# Side-chain requirements of a minibinder against an ABC transporter permease

A site built mainly on the flank of a helix poses an awkward chemical problem. A binder must cover a long, narrow surface, fitting around aliphatic and aromatic side chains while accommodating the amides and hydroxyls among them. The target here, an ABC transporter permease or possibly one domain of it, presented such a site to a 90-residue minibinder.

Target sequence: MYVSYIPQIIDNLNGFKSNPTQPLAAAINCSLWVGYGLLQEKKDWPIAIANSPGVFFGLIAFFTAL

Starting binder sequence: SLVKEIVGYIFKFAPSPLTAATLALQIIDPAMIFVTAFAKRLKSEAKSEKAKKEAEKFEKKELKELRALRSELQVKQAEAQPAEAAAHHQ

Structure prediction before any mutation:
């Protein structure tokens, strides 16, 4: 799922820039879920771990598309 | 709010108004869930009734703004559907 950003990142780095807004929205969405998981009194590590790659890959895809 | 600013960026740089509205709507419900959790944390850590009431005020204000923004985005998404269809037929 998140590894599908790898081809997009490679295309961006090769000069075939894709629009940056979808990766940005994905990174924000995943960041909100990570924050939600970490705000619980008993931390919800499944939610935080499941969404952490989306923050990482989404931000890379965003910045390489600029 | 921060979410409203992010939505503004999405509309500025998205390839179409339909794409912008669709992407922006994807973050609204998670944002409301986050605000509710954050406010709950603030209320649980509040050391005075004043601090607790400020957390409730923050939650109410932010959720009201997010619901209004969601409604606005849903209207924009619906308006963009006919425009996208018309452009496609050219």
């Amino acid at each position: 799922m998140y590894v599908s950003y790898i081809p997009q990142i490679i295309d961006n780095l090769n000069g075939f820039k894709s629009n940056p807004t979808q990766p940005l929205a994905a990174a924000i969405n995943c960041s909100l879920w990570v924050g939600y998981g970490l705000l619980q009194e008993k931390k919800d590590w499944p939610i935080a771990i499941a969404n952490s790659p989306g923050v990482f890959f989404g931000l890379i895809a965003f910045f390489t598309a600029l | 709010s921060l979410v409203k600013e992010i939505v503004g960026y999405i509309f500025k740089f998205a390839p179409s108004p339909l794409t912008a509205a669709t992407l922006a709507l994807q973050i609204i419900d998670p944002a409301m869930i986050f605000v509710t959790a954050f406010a709950k944390r603030l209320k649980s850590e509040a050391k005075s009734e004043k601090a607790k009431k400020e957390a409730e005020k923050f939650e109410k204000k932010e959720l009201k703004e997010l619901r209004a923004l969601r409604s606005e985005l849903q209207v924009k998404q619906a308006e963009a559907q006919p425009a996208e269809a018309a452009a496609h037929h050219q």

On the target, the site ran from the loop residue Asn19, through a helical stretch containing Thr21, Gln22, Ala25 and Ile28, to Leu32, Trp33, Gly35, Tyr36 and Leu39. The binder laid its second helix along this stretch, from Leu23 to Arg41, while its first helix and the following loop met the target's Ile28, Thr21 and Asn19.

In each round, one or two mutations were made in the incumbent, the best design up to that point, and the variant was compared with it. All structures and outcomes came from computational prediction, and none was measured.

## The second helix opposite Leu32 to Leu39 of the target

Round 1 combined I33Y with A37L, and the calculation strongly disfavored the pair. In the starting design, the binder's Ile33 rested against Trp33 and Tyr36 of the target, and Ala37, one helical turn along, lay against the target's Tyr36 and Leu39. The variant could not be placed on the target with confidence. Both mutations added bulk, so crowding around Tyr36 was a plausible cause, although neither could be blamed individually.

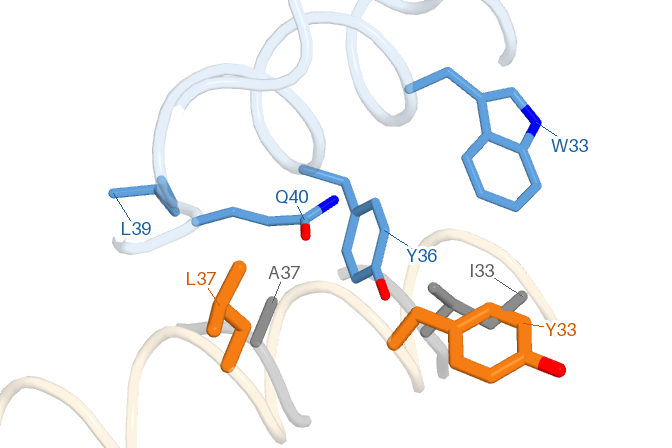
I33Y and A37L are shown beside target residues Trp33, Tyr36, Leu39 and Gln40, with old side chains in gray, new ones in orange and the target's residues in blue. Dashes in these pictures mark polar contacts in a single prediction; the text follows the consensus of the predictions, so the two can differ.

In round 2, the single mutant F34V was predicted to bind far worse. The binder's Phe34 had spanned Leu32, Gly35 and Leu39 of the target, and with valine in its place no reliable arrangement of the complex emerged. Glycine leaves a hollow on a helix surface, which a flat ring can cover while touching the leucines on either side. Valine was probably too short to do so.

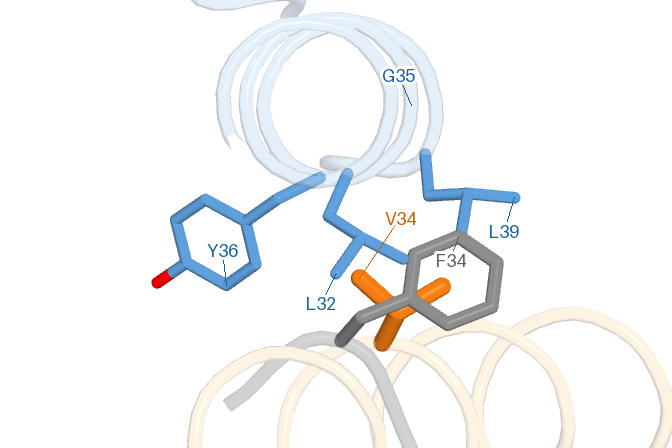
F34V is shown with the target's Leu32, Gly35, Tyr36 and Leu39.

Round 3 tested F34I, which was also heavily disfavored. The binding geometry was again uncertain, leaving no new contacts to compare with those of Phe34. Isoleucine is larger than valine and amply hydrophobic, but it too branches close to the backbone and lacks the reach of the ring. The result suggested that the surface around the target's Gly35 selected for shape as well as nonpolar character.

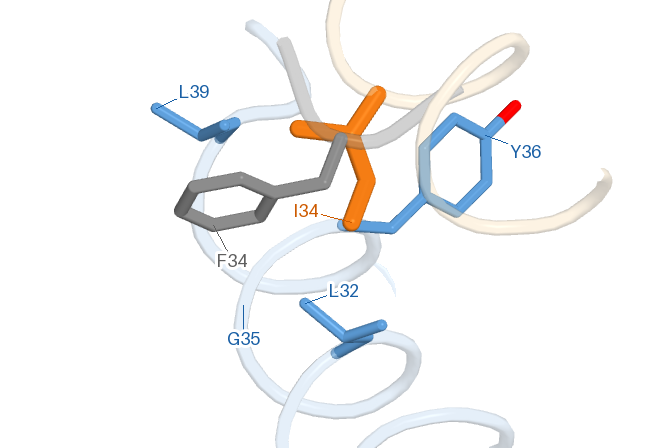
F34I appears alongside Leu32, Gly35, Tyr36 and Leu39 of the target.

Round 4 paired I33R with A37L, and predicted binding was much worse. No dependable model of the complex replaced the original packing against the target's Trp33, Tyr36 and Leu39. Arginine can stack on aromatic rings, but its charge is costly to bury. Because A37L was shared with round 1, however, the leucine alone might have accounted for both outcomes. The starting design remained the incumbent.

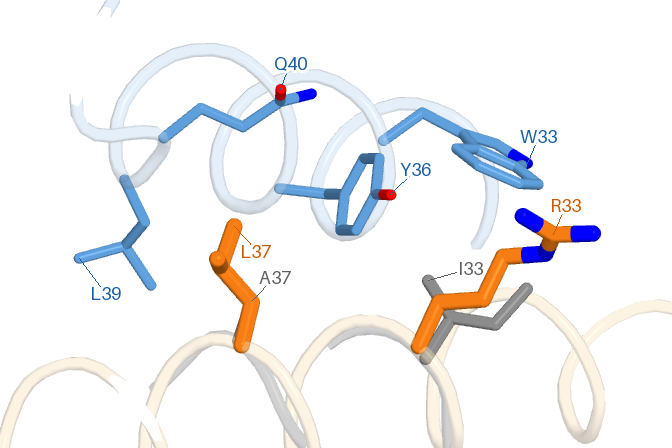
I33R and A37L are drawn with target residues Trp33, Tyr36, Leu39 and Gln40.

## The target's Thr21 region and the binder's first helix

Round 5 introduced L23N in the second helix, and the calculation favored it. The binder's Leu23 had lain against Thr21, Gln22 and Ala25 of the target without being able to satisfy any polar group there. Asn23 stayed in contact with Gln22 and formed hydrogen bonds to Thr21 and to the Gln22 backbone. An amide of roughly the same size as leucine thus appeared to suit this polar end of the site better. The variant became the incumbent.

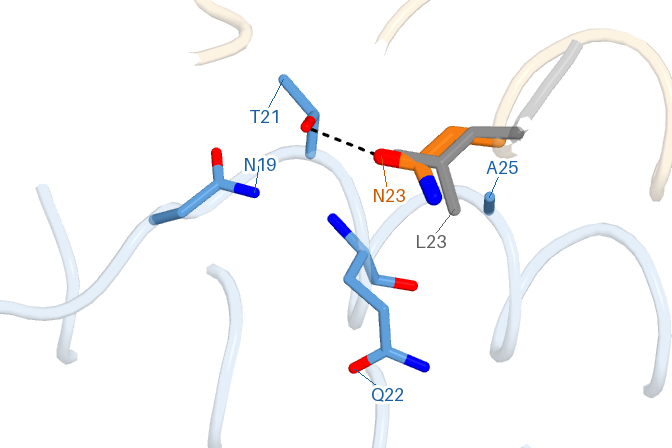
L23N is shown among the target's Asn19, Thr21, Gln22 and Ala25.

With I6F in round 6, the binder was predicted to bind worse. This first-helix position touched the target's Ile28 whether it held isoleucine or phenylalanine, but contacts changed further along the helix. The binder's Tyr9 lost its packing against Leu24 and Phe62 of the target, while its Phe13 gained contact with the target's Phe62 and Leu66. The larger ring may have shifted the helix, costing more at Tyr9 than it returned at Phe13. Ile6 was retained.

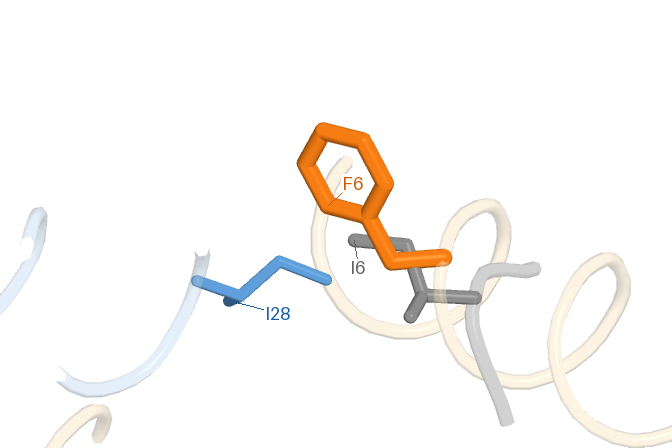
I6F is shown next to Ile28 of the target.

F13L, the mutation in round 7, was favored by the calculation. In the incumbent, Phe13 at the end of the binder's first helix only grazed the target's Asn19 and Thr21. Leu13 instead settled against the target's Phe62. The gain plausibly came from giving a hydrophobic side chain a hydrophobic partner, this time without the loss of Tyr9 packing seen in round 6. F13L was carried forward with L23N.

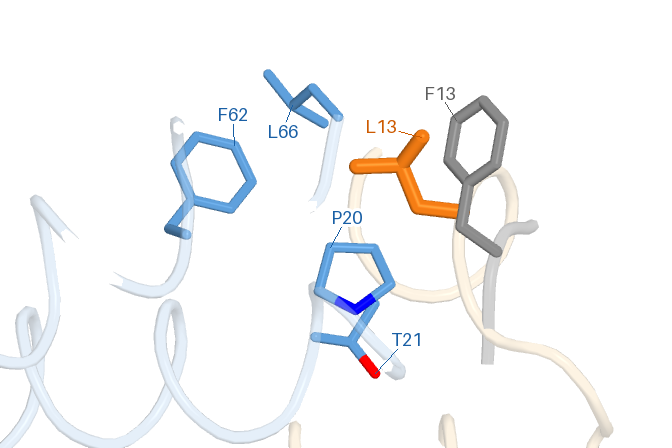
F13L appears with target residues Pro20, Thr21, Phe62 and Leu66.

## The Asn19 and Leu39 ends of the target site

Round 8 brought together P15D and F38L, which left predicted binding about the same. In the binder's loop, Pro15 had rested on the target's Asn19, and Asp15 formed a hydrogen bond to that residue. At the opposite end, Leu38 touched the target's Leu39 as Phe38 had done. Elsewhere, the binder's Leu13 and Asn23 gained packing against the target's Pro20 and Ala25, respectively, while Ala14 parted from the target's Thr21 and Asn23 lost its bond to the Gln22 backbone. These changes may have offset one another, and the pair was not adopted.

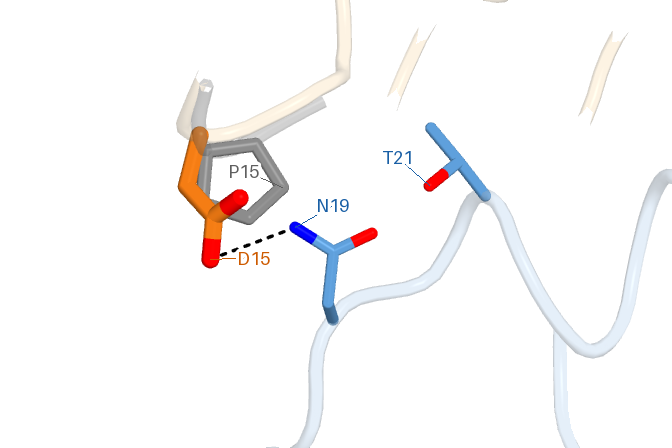
P15D is drawn beside the target's Asn19 and Thr21.

Round 9 applied F34V to the incumbent carrying Leu13 and Asn23, and the variant was disfavored. Unlike in round 2, the complex could be interpreted. Val34 touched the target's Leu32 and Tyr36 but reached neither Gly35 nor Leu39, and the binder's Arg41 also lost contact with Leu39. This supported the inference that the ring helped to seat the second helix at this end. The milder penalty may have reflected support from the mutations adopted in between.

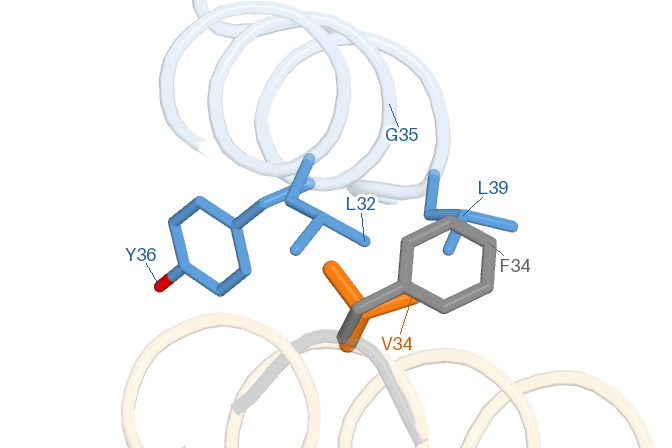
F34V is viewed against target residues Leu32, Gly35, Tyr36 and Leu39.

In round 10, I10H gave a design predicted to bind far worse. Ile10, in the binder's first helix, had packed against the target's Thr21. His10 kept that contact, bonded to the Thr21 backbone and reached Leu24 and Ala25, while the binder's Leu13 picked up the target's Leu66. However, the binder's Tyr9 came away from Leu24 and Phe62, and Asn23 lost its bond to the target's Gln22 backbone. The imidazole seemed to make its contacts at the expense of more valuable neighboring ones, and burying a polar ring may have added to the cost.

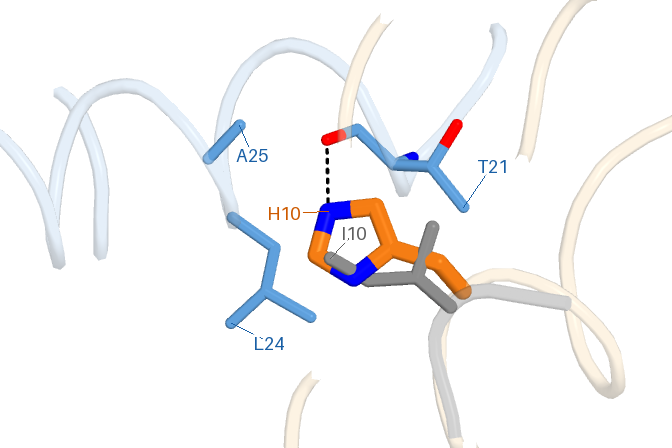
I10H is shown with Thr21, Leu24 and Ala25 of the target.

Round 11 combined N23D with F38L, and the resulting design was predicted to bind better. Asp23 preserved the packing and hydrogen bonds that asparagine had made with the target's Thr21 and Gln22, and added a hydrogen bond to Asn19. Leu38 maintained contact with the target's Leu39, while the binder's Gln26 lost its packing against Ala25. A carboxylate accepts hydrogen bonds strongly and should suit a cluster of amide and hydroxyl donors, making Asp23 the likelier source of the gain, although it was not tested alone. Both mutations entered the incumbent.

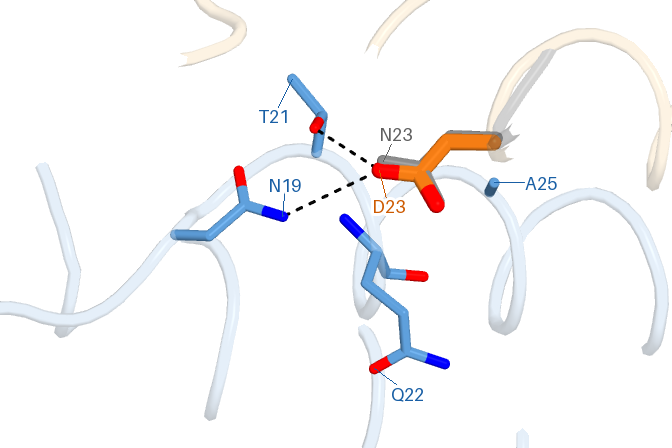
N23D appears among target residues Asn19, Thr21, Gln22 and Ala25.

P15D was tested by itself in round 12 and was neither favored nor disfavored to any clear degree. Whereas Pro15 had packed against the target's Asn19, Asp15 made only glancing contact, and the binder's Ala14 again separated from the target's Thr21. The hydrogen bond seen in round 8 did not recur, perhaps because Asp23 now engaged Asn19. These loop contacts appeared to matter little, and the incumbent kept Pro15.

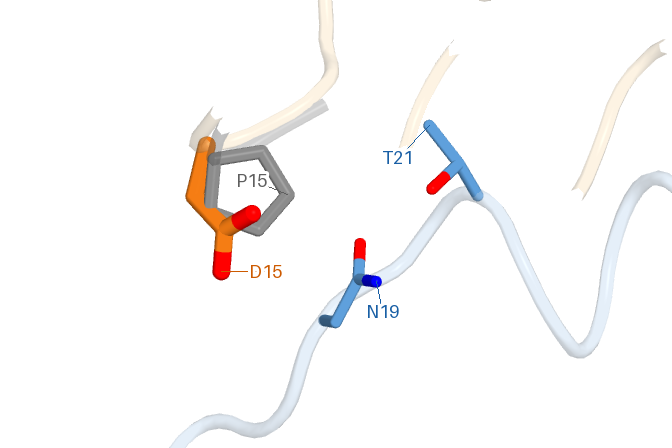
P15D is shown near Asn19 and Thr21 of the target.

## The binder's helices along and beyond the site

Round 13 made the mutation I27L, which the calculation disfavored. Ile27, in the binder's second helix, lay against Ala25 and Ile28 of the target. Leu27 retained both and also touched Asn29, but the hydrogen bond from the binder's Asp23 to the target's Asn19 disappeared. Moving the side-chain branch outward by one carbon may have altered the seating of the helix enough to disturb the polar contacts a turn away.

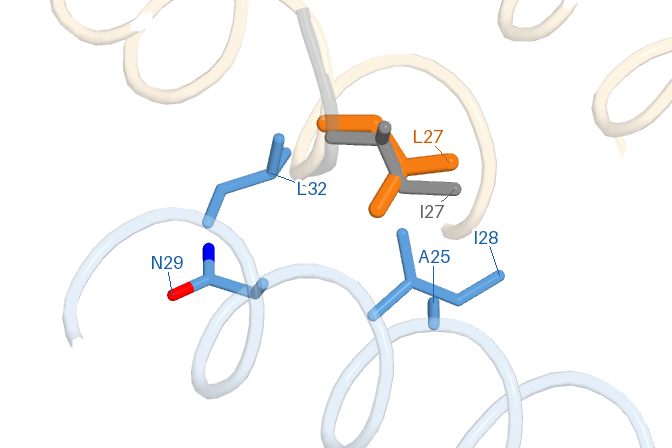
I27L is drawn with the target's Ala25, Ile28, Asn29 and Leu32.

P30Y and I33L were introduced together in round 14, and the design was predicted to bind much worse. The binder's Pro30 had nestled against the target's Leu32 and Trp33, with Ile33 alongside on Trp33 and Tyr36. The prediction gave no trustworthy placement for the variant. A tyrosine might not fit where a compact proline had sat, and removing proline could also have changed the shape of the helix, but these effects could not be separated from that of I33L.

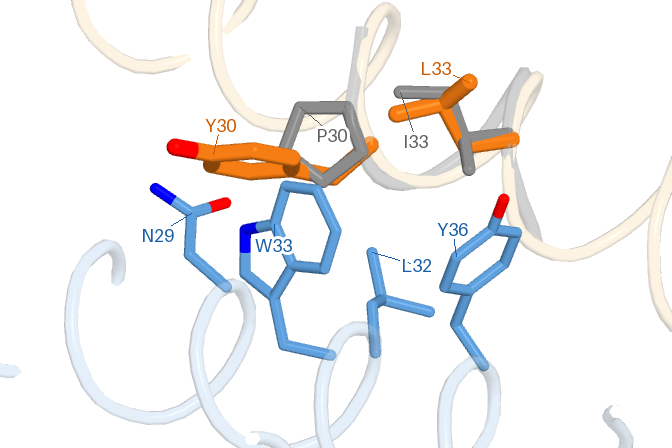
P30Y and I33L are shown beside target residues Asn29, Leu32, Trp33 and Tyr36.

Round 15 joined I6M to R41I, a combination strongly disfavored by the calculation. Met6 touched the target's Ile28 just as Ile6 had. In the incumbent, Arg41 both packed against the target's Leu39 and formed a hydrogen bond to its backbone, whereas Ile41 kept only the packing. Carbonyls at the end of a helix often lack internal partners, which makes a long donor such as arginine a good match. Losing that bond was a plausible cause, though a cost from the more flexible methionine could not be excluded.

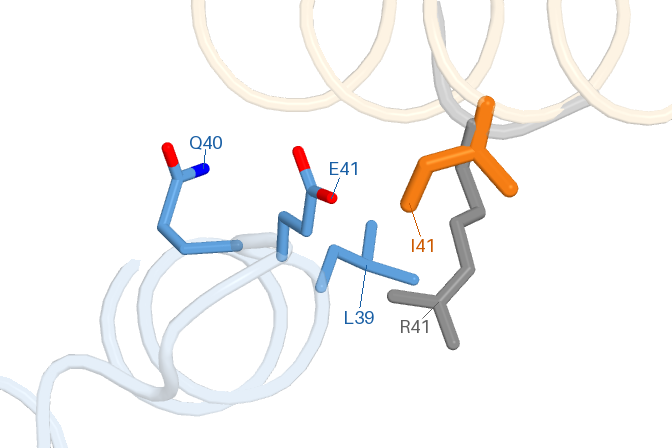
R41I appears with Leu39, Gln40 and Glu41 of the target.

In round 16, F34M was predicted to bind worse than the incumbent. Methionine reached the same target residues as phenylalanine, namely Leu32, Gly35 and Leu39, and touched Tyr36 as well. Nevertheless, the binder's Ala37 and Arg41 both lost their packing against Leu39. Taken with the valine and isoleucine variants, this suggested that reach alone was insufficient, and that the rigid, flat ring also helped to hold its neighbors in position.

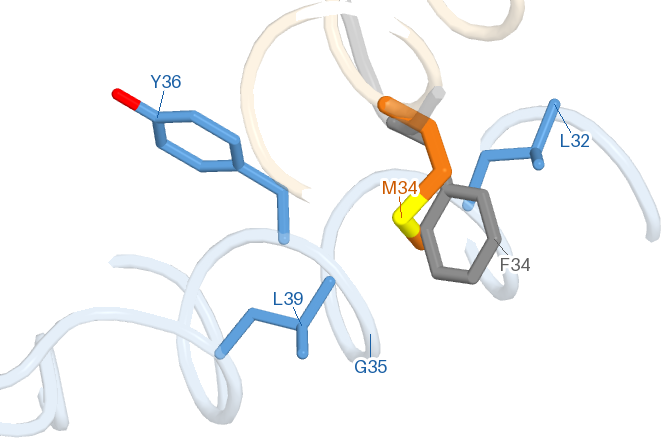
F34M is shown against the target's Leu32, Gly35, Tyr36 and Leu39.

Round 17 tested E54K, and predicted binding was essentially unchanged. Position 54 lay in the binder's third helix, where neither glutamate nor lysine made persistent contact with the target. A charge reversal outside the interface presumably had little to act on, and the mutation was not kept.

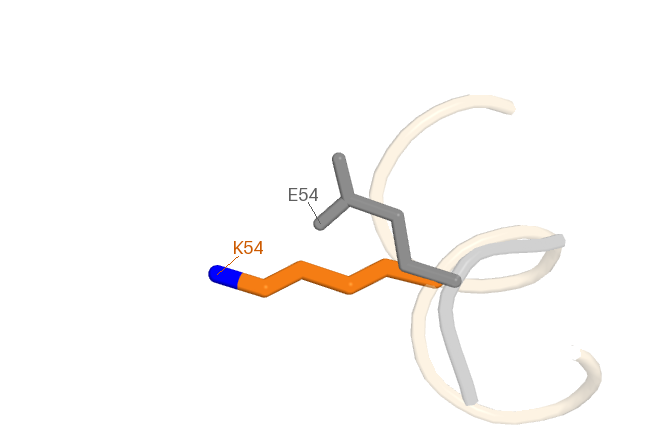
E54K is shown with no target residue near enough to be drawn.

Round 18 paired I10P with L38Y, and the calculation disfavored the variant by a wide margin. Pro10 scarcely reached the target's Thr21, against which Ile10 had packed, while Tyr38 preserved the contact of Leu38 with the target's Leu39. The binder's Asp23 and Gln26 gained packing against the target's Ala25, but Asp23 lost its hydrogen bond to Asn19. Proline lacks a backbone amide hydrogen and may have distorted the first helix, although the tyrosine's share in the outcome remained unknown. Neither mutation was adopted.

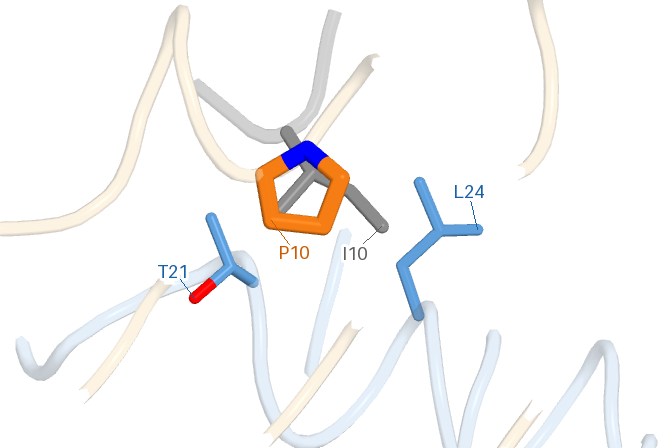
I10P is drawn beside target residues Thr21 and Leu24.

## The interface as a whole

The best design overall was the incumbent from round 11, which differed from the start by F13L, L23D and F38L. It was predicted to bind far better than the starting design, and its interface was modelled with confidence.

Final binder sequence: SLVKEIVGYIFKLAPSPLTAATDALQIIDPAMIFVTALAKRLKSEAKSEKAKKEAEKFEKKELKELRALRSELQVKQAEAQPAEAAAHHQ

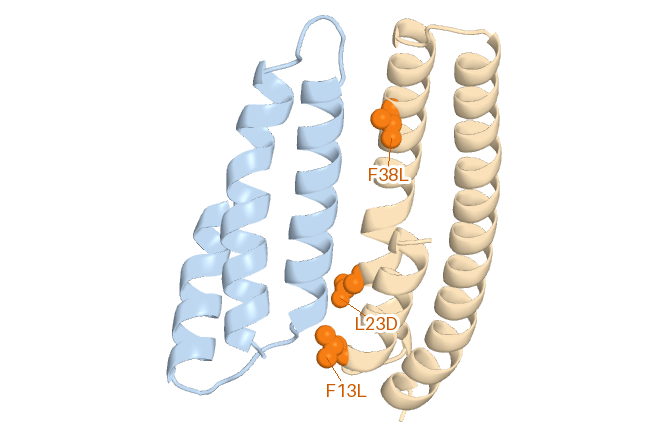
The whole final complex is shown with the target in pale blue, the binder in pale orange and the side chains that differ from the start as orange spheres.

The predictions favored a closely fitted hydrophobic strip with hydrogen bonds at both ends. At one end, binder position 23 was best served by a short polar side chain facing the target's Asn19, Thr21 and Gln22. Asparagine was preferred to leucine, and the best design carried aspartate. At the other end, the binder's Arg41 bonded to the target's Leu39 backbone, though its value was tested only in a double mutant.

Between these ends, the clearest preference was for phenylalanine at binder position 34, over the target's Gly35, rather than valine, isoleucine or methionine. Isoleucine was preferred to leucine at position 27, and every paired change involving Pro30, Ile33 or Ala37 was strongly disfavored. On the first helix, the calculation favored Ile6, Ile10 and Leu13, with Tyr9 and Leu13 both resting on the target's Phe62. Binder positions 15 and 54 tolerated the mutations tried, and leucine appeared sufficient at position 38.

The predictions argued against adding bulk opposite the target's Trp33 and Tyr36, and against gaining a local contact at the cost of the binder's Tyr9 packing or the hydrogen bonds from position 23. Several disfavored side chains touched more of the target than those they replaced, so a mutation was best judged together with its effect on its neighbors.